A phenylalanine sits on a loop just past the end of a helix in this target, an HTH domain-containing protein from Sphingomonadales. With nearby leucines and isoleucines it forms a hydrophobic surface edged by charged residues, which a 78-residue minibinder covers mainly with its first and third helices.

Target: MTDRMAKLDCQLALVHALSETTEGLTLDEMAERLGVNRRTAERMRDIIARHFDLDEIADDRRKRFLIRDSLRRVYTRPAPAEVAALQAEVDGQRAAGKEACAAHLASLLAKVTYLRTCM

Starting binder: SLEEKMEEFKKYVKEKLENFKKFLEKKGGSMSEKKVAKDFGKLVEEVMKEMKKKGLKHYKRVMRFLKGKRKIFLEYLQ

The two are predicted to dock like this:
């Protein structure tokens, strides 16, 4: 009984890890995080695949996995670095005198950026 | 804000799922699959009511997520 509950805890920890990852996890990373061998991690991944939409991402010679339907992805925001990069491009276009292009990029930036001004 | 309400909701769901796990652990694994599914159904109803109360959308996605969680719990009862 406690052994069964320990296995459940481990399984739920893997669900959580696959739900929170943005880049996905390889089987080796899953095994390392859980303290289990790769074969055990693969079986646990397969259980998750039966009950969740598990996305695969090719990473050179390996595959990375993540859960598509996690609650984390319901309200996804661009990363701060992505916002900063787009802002820098807007500034650069304006400095170059390309106001129409800068305005288009600024409009896109506004659309992808979520602010708490409407509440 | 919508963001604040979503974060509160995620915390609420996490706490509900953790309490459900503790409930199963307390029962010592003597609960039938049918009984566990019924009790999890009550959890789902509470979560959906909280979602409506907070004005949150994406009912199908939350429902699919909870359905997946239910199946994980059931995998370890057999």

All the structures and binding effects here come from computed models of the complex, with nothing measured.

## Mutant 1: positions 3 and 71

With glutamate 3 changed to proline and lysine 71 to asparagine, the mutant is expected to bind better than the starting design. In helix 1, Glu3 has a salt bridge to target Arg77, whereas Pro3 makes no lasting contact. In helix 3, Asn71 rests against target His51 as the lysine does. These contacts don't explain the gain, and neither change can be credited alone. Both enter the baseline, the best design so far.

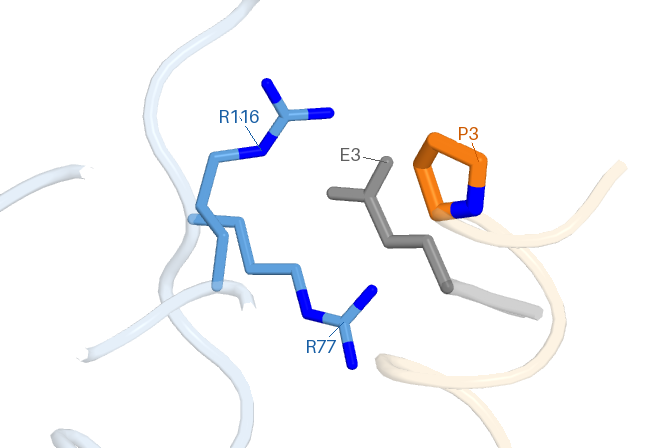
Glutamate 3 to proline, with the old side chain gray, the new one orange, and target Arg77 and Arg116 blue. These views use one predicted model apiece and draw its polar contacts as dashes; the description keeps to bonds found in a majority of the models.

## Mutant 2: positions 21 and 69

Change lysine 21 to isoleucine and lysine 69 to glutamate, and the binder is predicted to be a far looser partner. In the baseline, Lys21 pairs with target Asp9 and lies against target Leu12, while Lys69 touches target Val15. The mutant cannot be placed on the target reliably, so its contacts are unknown. Losing the salt bridge could be responsible, as could putting a carboxylate beside a hydrophobic surface. Neither change is kept.

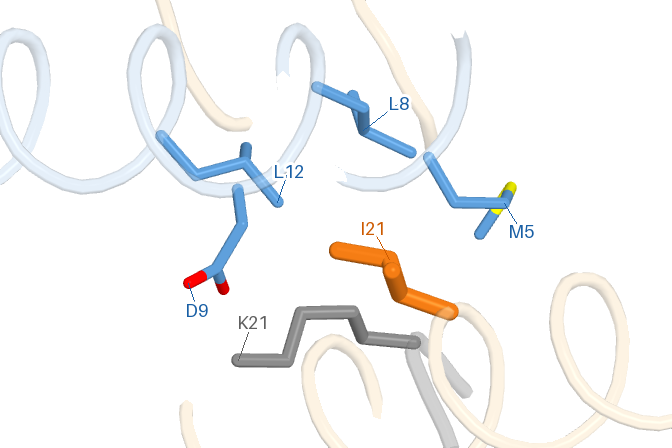
Lysine 21 to isoleucine, overlaid on the earlier design's pose, with target Met5, Leu8, Asp9 and Leu12.

## Mutant 3: position 68

In the glycine 68 to proline mutant, the modelled interaction is preserved. Gly68 only grazes target His51 and Phe52, and proline settles against both. Elsewhere, binder Pro3 gains target Arg77, but binder Val13 loses target Leu71 and binder Arg61 loses its salt bridge to target Asp69. Proline tends to strain a helix, which may offset the added packing. The baseline keeps glycine.

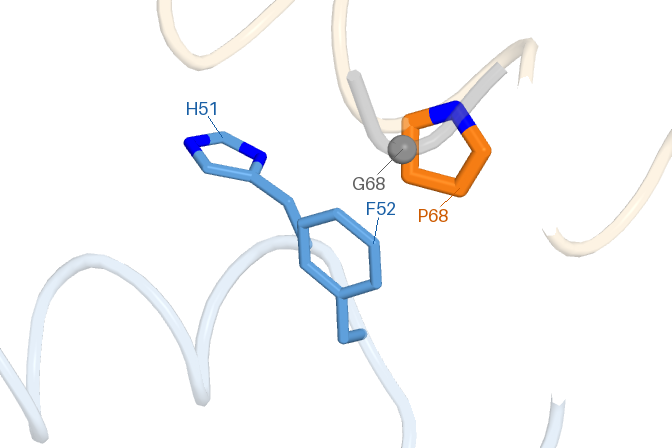
Glycine 68 to proline, with target His51 and Phe52.

## Mutant 4: position 2

Changing leucine 2 to tryptophan leaves predicted binding essentially unaffected. Leu2 touches target Tyr75 in the starting model but has no persistent contact in the current baseline, and tryptophan finds none either. The larger ring apparently has nothing to bury against, and leucine stays.

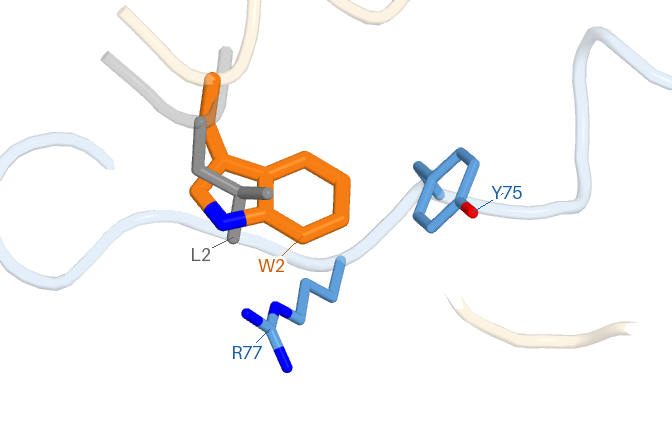
Leucine 2 to tryptophan, with target Tyr75 and Arg77.

## Mutant 5: position 61

Versus the baseline, arginine 61 to histidine is predicted to give an equally good binder. Arg61, in helix 3, forms a salt bridge with target Asp69 and touches target Val74 and Met119. Histidine contacts the same aspartate and valine and hydrogen-bonds to the backbone of target Ser70. One polar interaction seems to stand in for another. Arginine is retained.

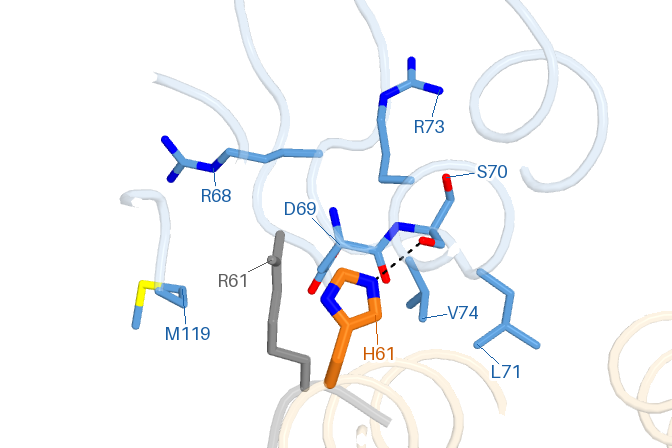
Arginine 61 to histidine, with target residues including Asp69, Ser70, Val74 and Met119.

## Mutant 6: position 69

As a result of changing lysine 69 to methionine, the binder gains predicted affinity. Methionine keeps the contact with target Val15 and also reaches target Phe52. It is flexible like lysine but uncharged, which plausibly suits this hydrophobic patch better. Elsewhere, binder Lys14 picks up target His16 and a salt bridge to target Glu20, while binder Ile72 leaves target Leu12. Met69 joins the baseline.

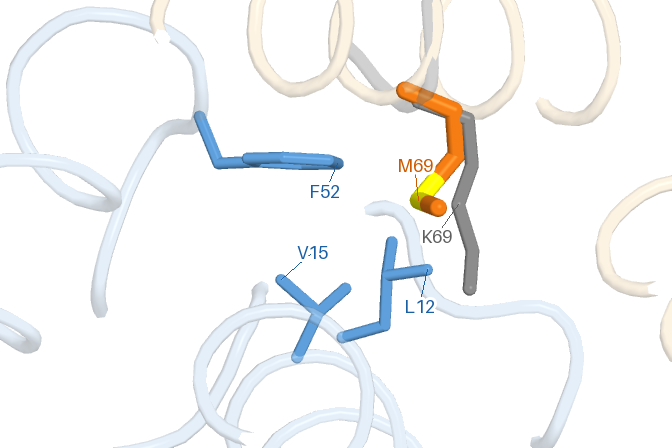
Lysine 69 to methionine, with target Leu12, Val15 and Phe52.

## Mutant 7: positions 64 and 65

Given arginine 64 to valine and phenylalanine 65 to tyrosine, the mutant is expected to match the baseline. Val64 still touches target Asp69 but cannot form arginine's salt bridge. Tyr65 keeps the ring's contacts with target Phe52 and Leu71 and adds target Ser70. The changes could each be neutral or could cancel, and neither is carried forward.

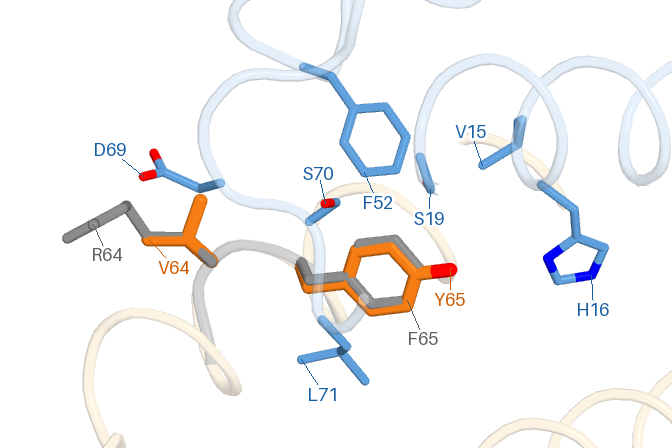
Arginine 64 to valine and phenylalanine 65 to tyrosine, with target residues including Phe52, Asp69, Ser70 and Leu71.

## Mutant 8: position 2

If leucine 2 is changed to isoleucine, the binder is predicted to hold the target about as tightly as before. Neither side chain has a stable contact. The salt bridge from binder Lys14 to target Glu20 and the packing of binder Arg61 against target Asp69 both disappear, at no evident cost. Leucine remains.

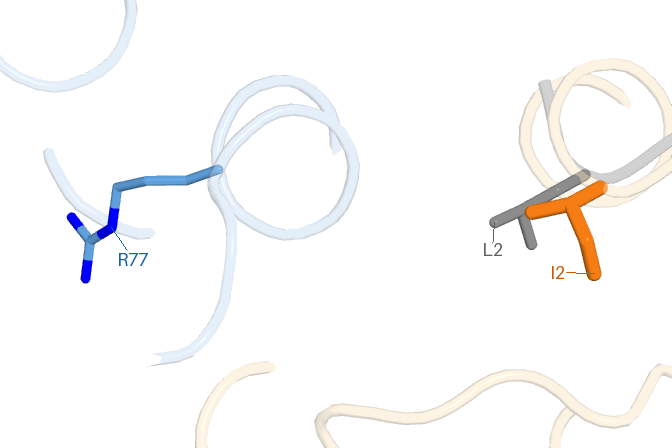
Leucine 2 to isoleucine, with target Arg77.

## Mutant 9: position 64

In the arginine 64 to asparagine mutant, the computed interaction holds steady. Asparagine stays against target Asp69 and replaces the salt bridge with a hydrogen bond. Together with the valine mutant, this suggests that position 64 does not need a positive charge. The baseline is unchanged.

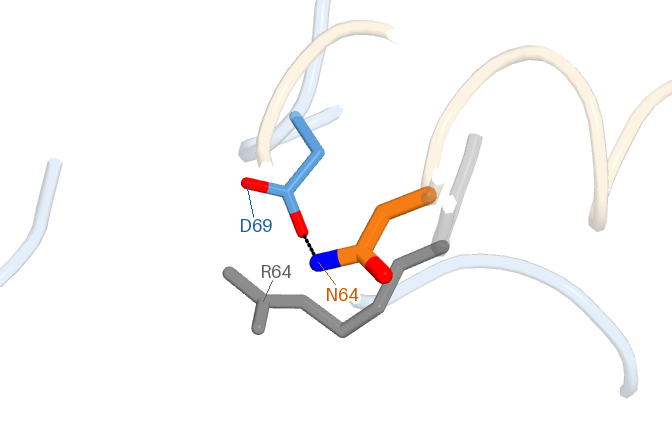
Arginine 64 to asparagine, with target Asp69.

## Mutant 10: position 75

With glutamate 75 changed to aspartate, binding is predicted to be less favourable. Both acids form a salt bridge with target Arg50 and a hydrogen bond with target His51, but the shorter aspartate no longer touches target Ile47. Nearby, binder Ile72 gains target His51 while losing target Val15 and Ile48.

Glutamate's extra methylene probably lets it reach its polar partners while preserving the hydrophobic packing around them, so matching the charge is not enough. Glu75 stays.

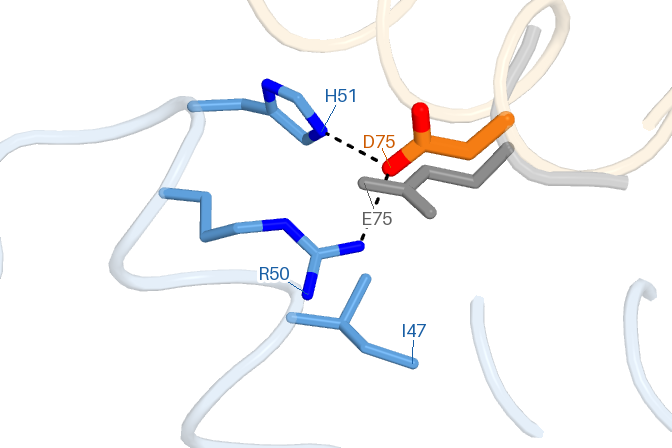
Glutamate 75 to aspartate, with target Ile47, Arg50 and His51.

## Mutant 11: position 25

Compared with the baseline, the glutamate 25 to aspartate mutant binds about equally well in the model. Glu25, in helix 1, touches target Met5 and sits near the like-charged target Asp9. Aspartate keeps the methionine contact without that close approach, so any repulsion relieved is presumably minor. The change is not adopted.

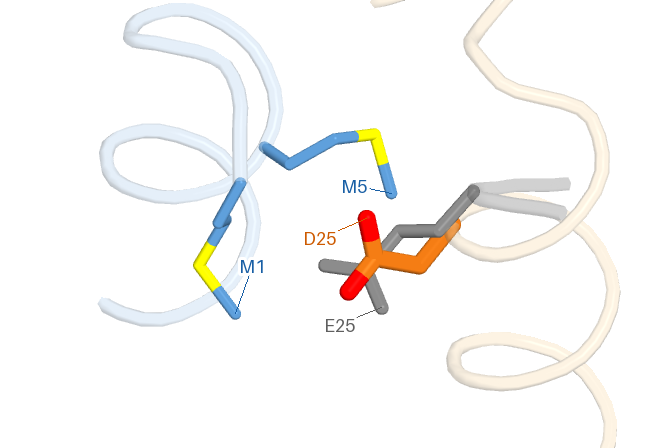
Glutamate 25 to aspartate, with target Met1 and Met5.

## Mutant 12: position 77

On changing leucine 77 to glutamine, predicted affinity is neither gained nor lost. Both residues, in the binder's tail, only brush target Arg4. With so little contact, polarity probably matters little here. The baseline keeps leucine.

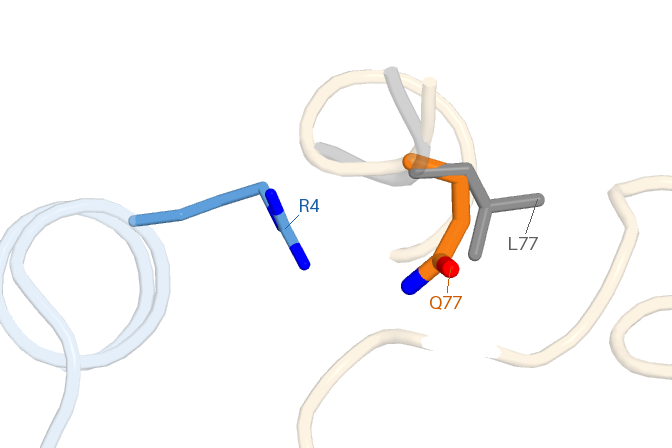
Leucine 77 to glutamine, with target Arg4.

## Mutant 13: position 57

Given lysine 57 to valine, the mutant is expected to equal the baseline. The lysine, on a binder loop, has no regular partner, while valine leans against target Arg77. Binder Glu25 also ceases to sit close to target Asp9. Neither difference appears to count for much, and lysine stays.

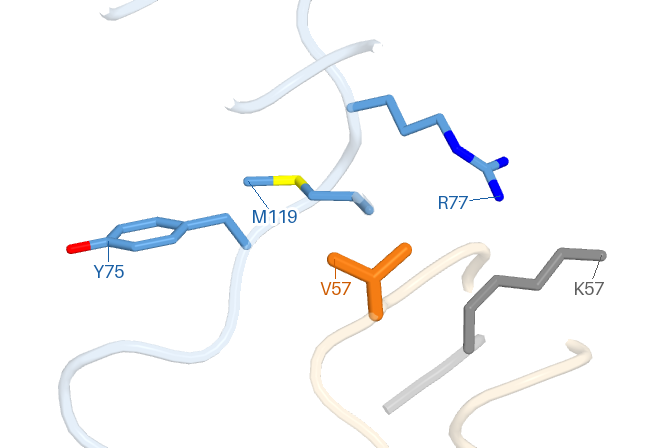
Lysine 57 to valine, with target Tyr75, Arg77 and Met119.

## Mutant 14: position 65

Change phenylalanine 65 to leucine, and the modelled binder is about as tight a partner as before. Leucine keeps target Leu71 but loses target Phe52. Binder Lys10 gains a hydrogen bond to the backbone of target Leu71, and binder His58 gains one to target Tyr75. Meanwhile, binder Val13 loses target Leu71, and binder Lys14 loses target His16 and Glu20. These shifts may balance out. Phenylalanine is retained.

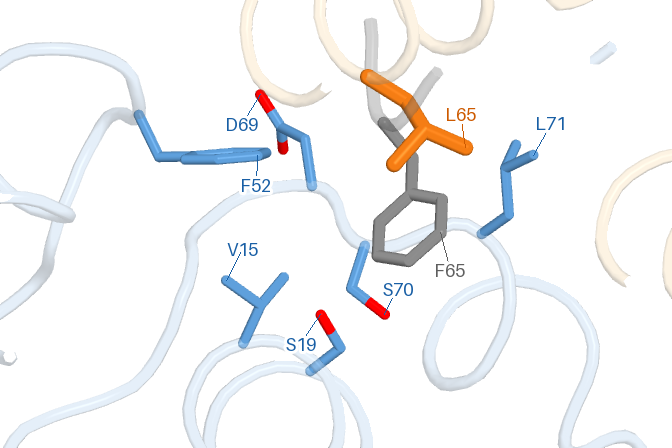
Phenylalanine 65 to leucine, with target residues including Val15, Phe52 and Leu71.

## Mutant 15: position 58

In the histidine 58 to tryptophan mutant, the predicted interaction is maintained. Either ring rests on target Val74 from the binder's loop. Tryptophan finds no further partner, which may be why its size adds nothing. Histidine stays.

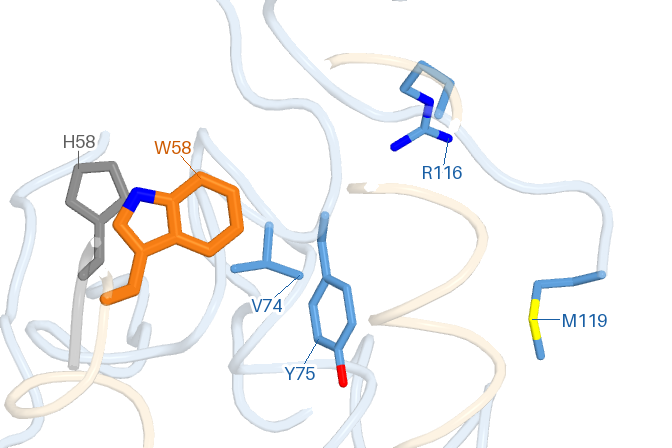
Histidine 58 to tryptophan, with target Val74, Tyr75, Arg116 and Met119.

## Mutant 16: position 10

With lysine 10 changed to isoleucine, binding is predicted to be more favourable. Lys10 touches target Leu71, and isoleucine contacts both that leucine and target Arg72. Its helix 1 neighbours gain too: Met6 meets target Thr76, Phe9 meets target Tyr75, and Glu7 forms a salt bridge with target Arg72.

A branched, uncharged side chain probably sits more comfortably beside a leucine and an arginine, letting the helix engage more fully. That seems to outweigh losing the salt bridge from binder Lys14 to target Glu20, along with the packing of binder Arg64 against target Asp69 and binder Ile72 against target Val15. Ile10 joins the baseline.

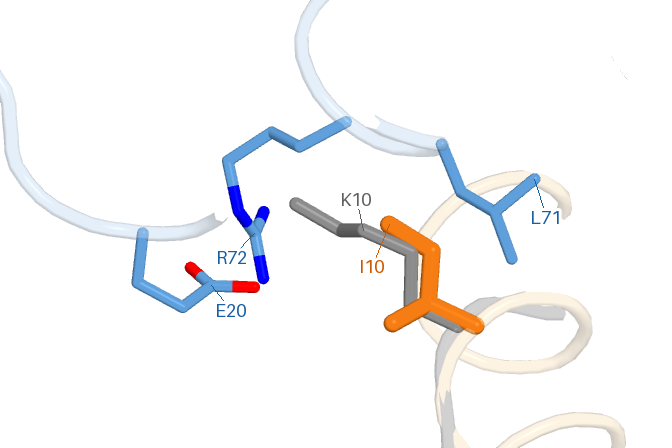
Lysine 10 to isoleucine, with target Glu20, Leu71 and Arg72.

## Mutant 17: position 71

Against the new baseline, asparagine 71 to tyrosine is predicted to give a comparable binder. Tyrosine lies against target His51 just as asparagine does, while binder Glu75 loses its packing against that histidine. The ring may simply redistribute contact, and asparagine is kept.

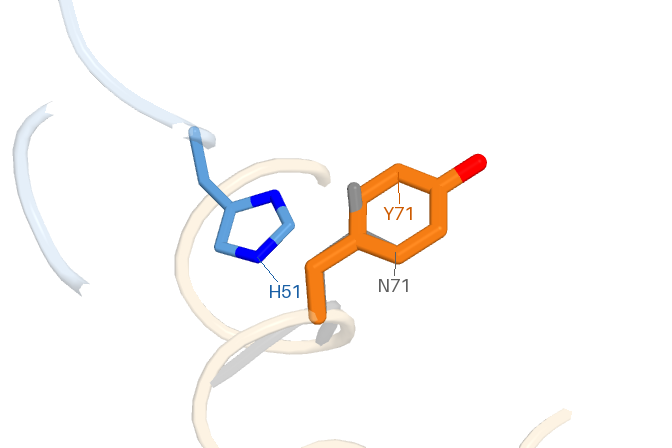
Asparagine 71 to tyrosine, with target His51.

## What the predictions favour

The best design carries glutamate 3 to proline, lysine 10 to isoleucine, lysine 69 to methionine and lysine 71 to asparagine. It is predicted to bind far better than the start, with a confidently modelled interface.

Final binder: SLPEKMEEFIKYVKEKLENFKKFLEKKGGSMSEKKVAKDFGKLVEEVMKEMKKKGLKHYKRVMRFLKGMRNIFLEYLQ

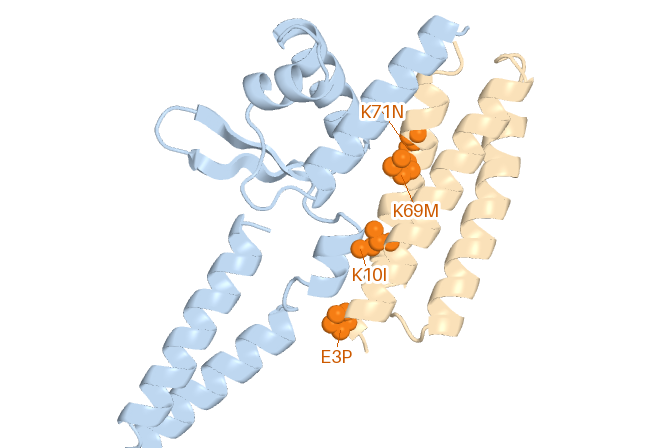
The final complex, with the target pale blue, the binder pale orange and the side chains that differ from the start as orange spheres.

The predictions favour uncharged, hydrophobic side chains facing the target's hydrophobic surface. The clearest cases are binder Met69 against target Val15 and Phe52, and binder Ile10 against target Leu71 and Arg72. Binder Phe9, Val13, Val62, Ile72, Phe73 and Tyr76 extend that packing, though none was varied. Binder position 65 accepts leucine as well as an aromatic ring.

Among polar contacts, the models prefer glutamate to aspartate at binder position 75, where it spans target Ile47, Arg50 and His51. Binder Lys21, opposite target Asp9, is worth keeping and an acid at binder position 69 is worth avoiding, although those changes were only tested together. Likewise, binder Pro3 and Asn71 are supported only as a pair.

The replacements tried at binder positions 2, 25, 57, 58, 61, 64, 68 and 77 make little predicted difference, and extra bulk at the edges brings no clear return. The predictions favour covering target Phe52 and Leu71 with nonpolar side chains while leaving the binder's Lys21 and Glu75 in place.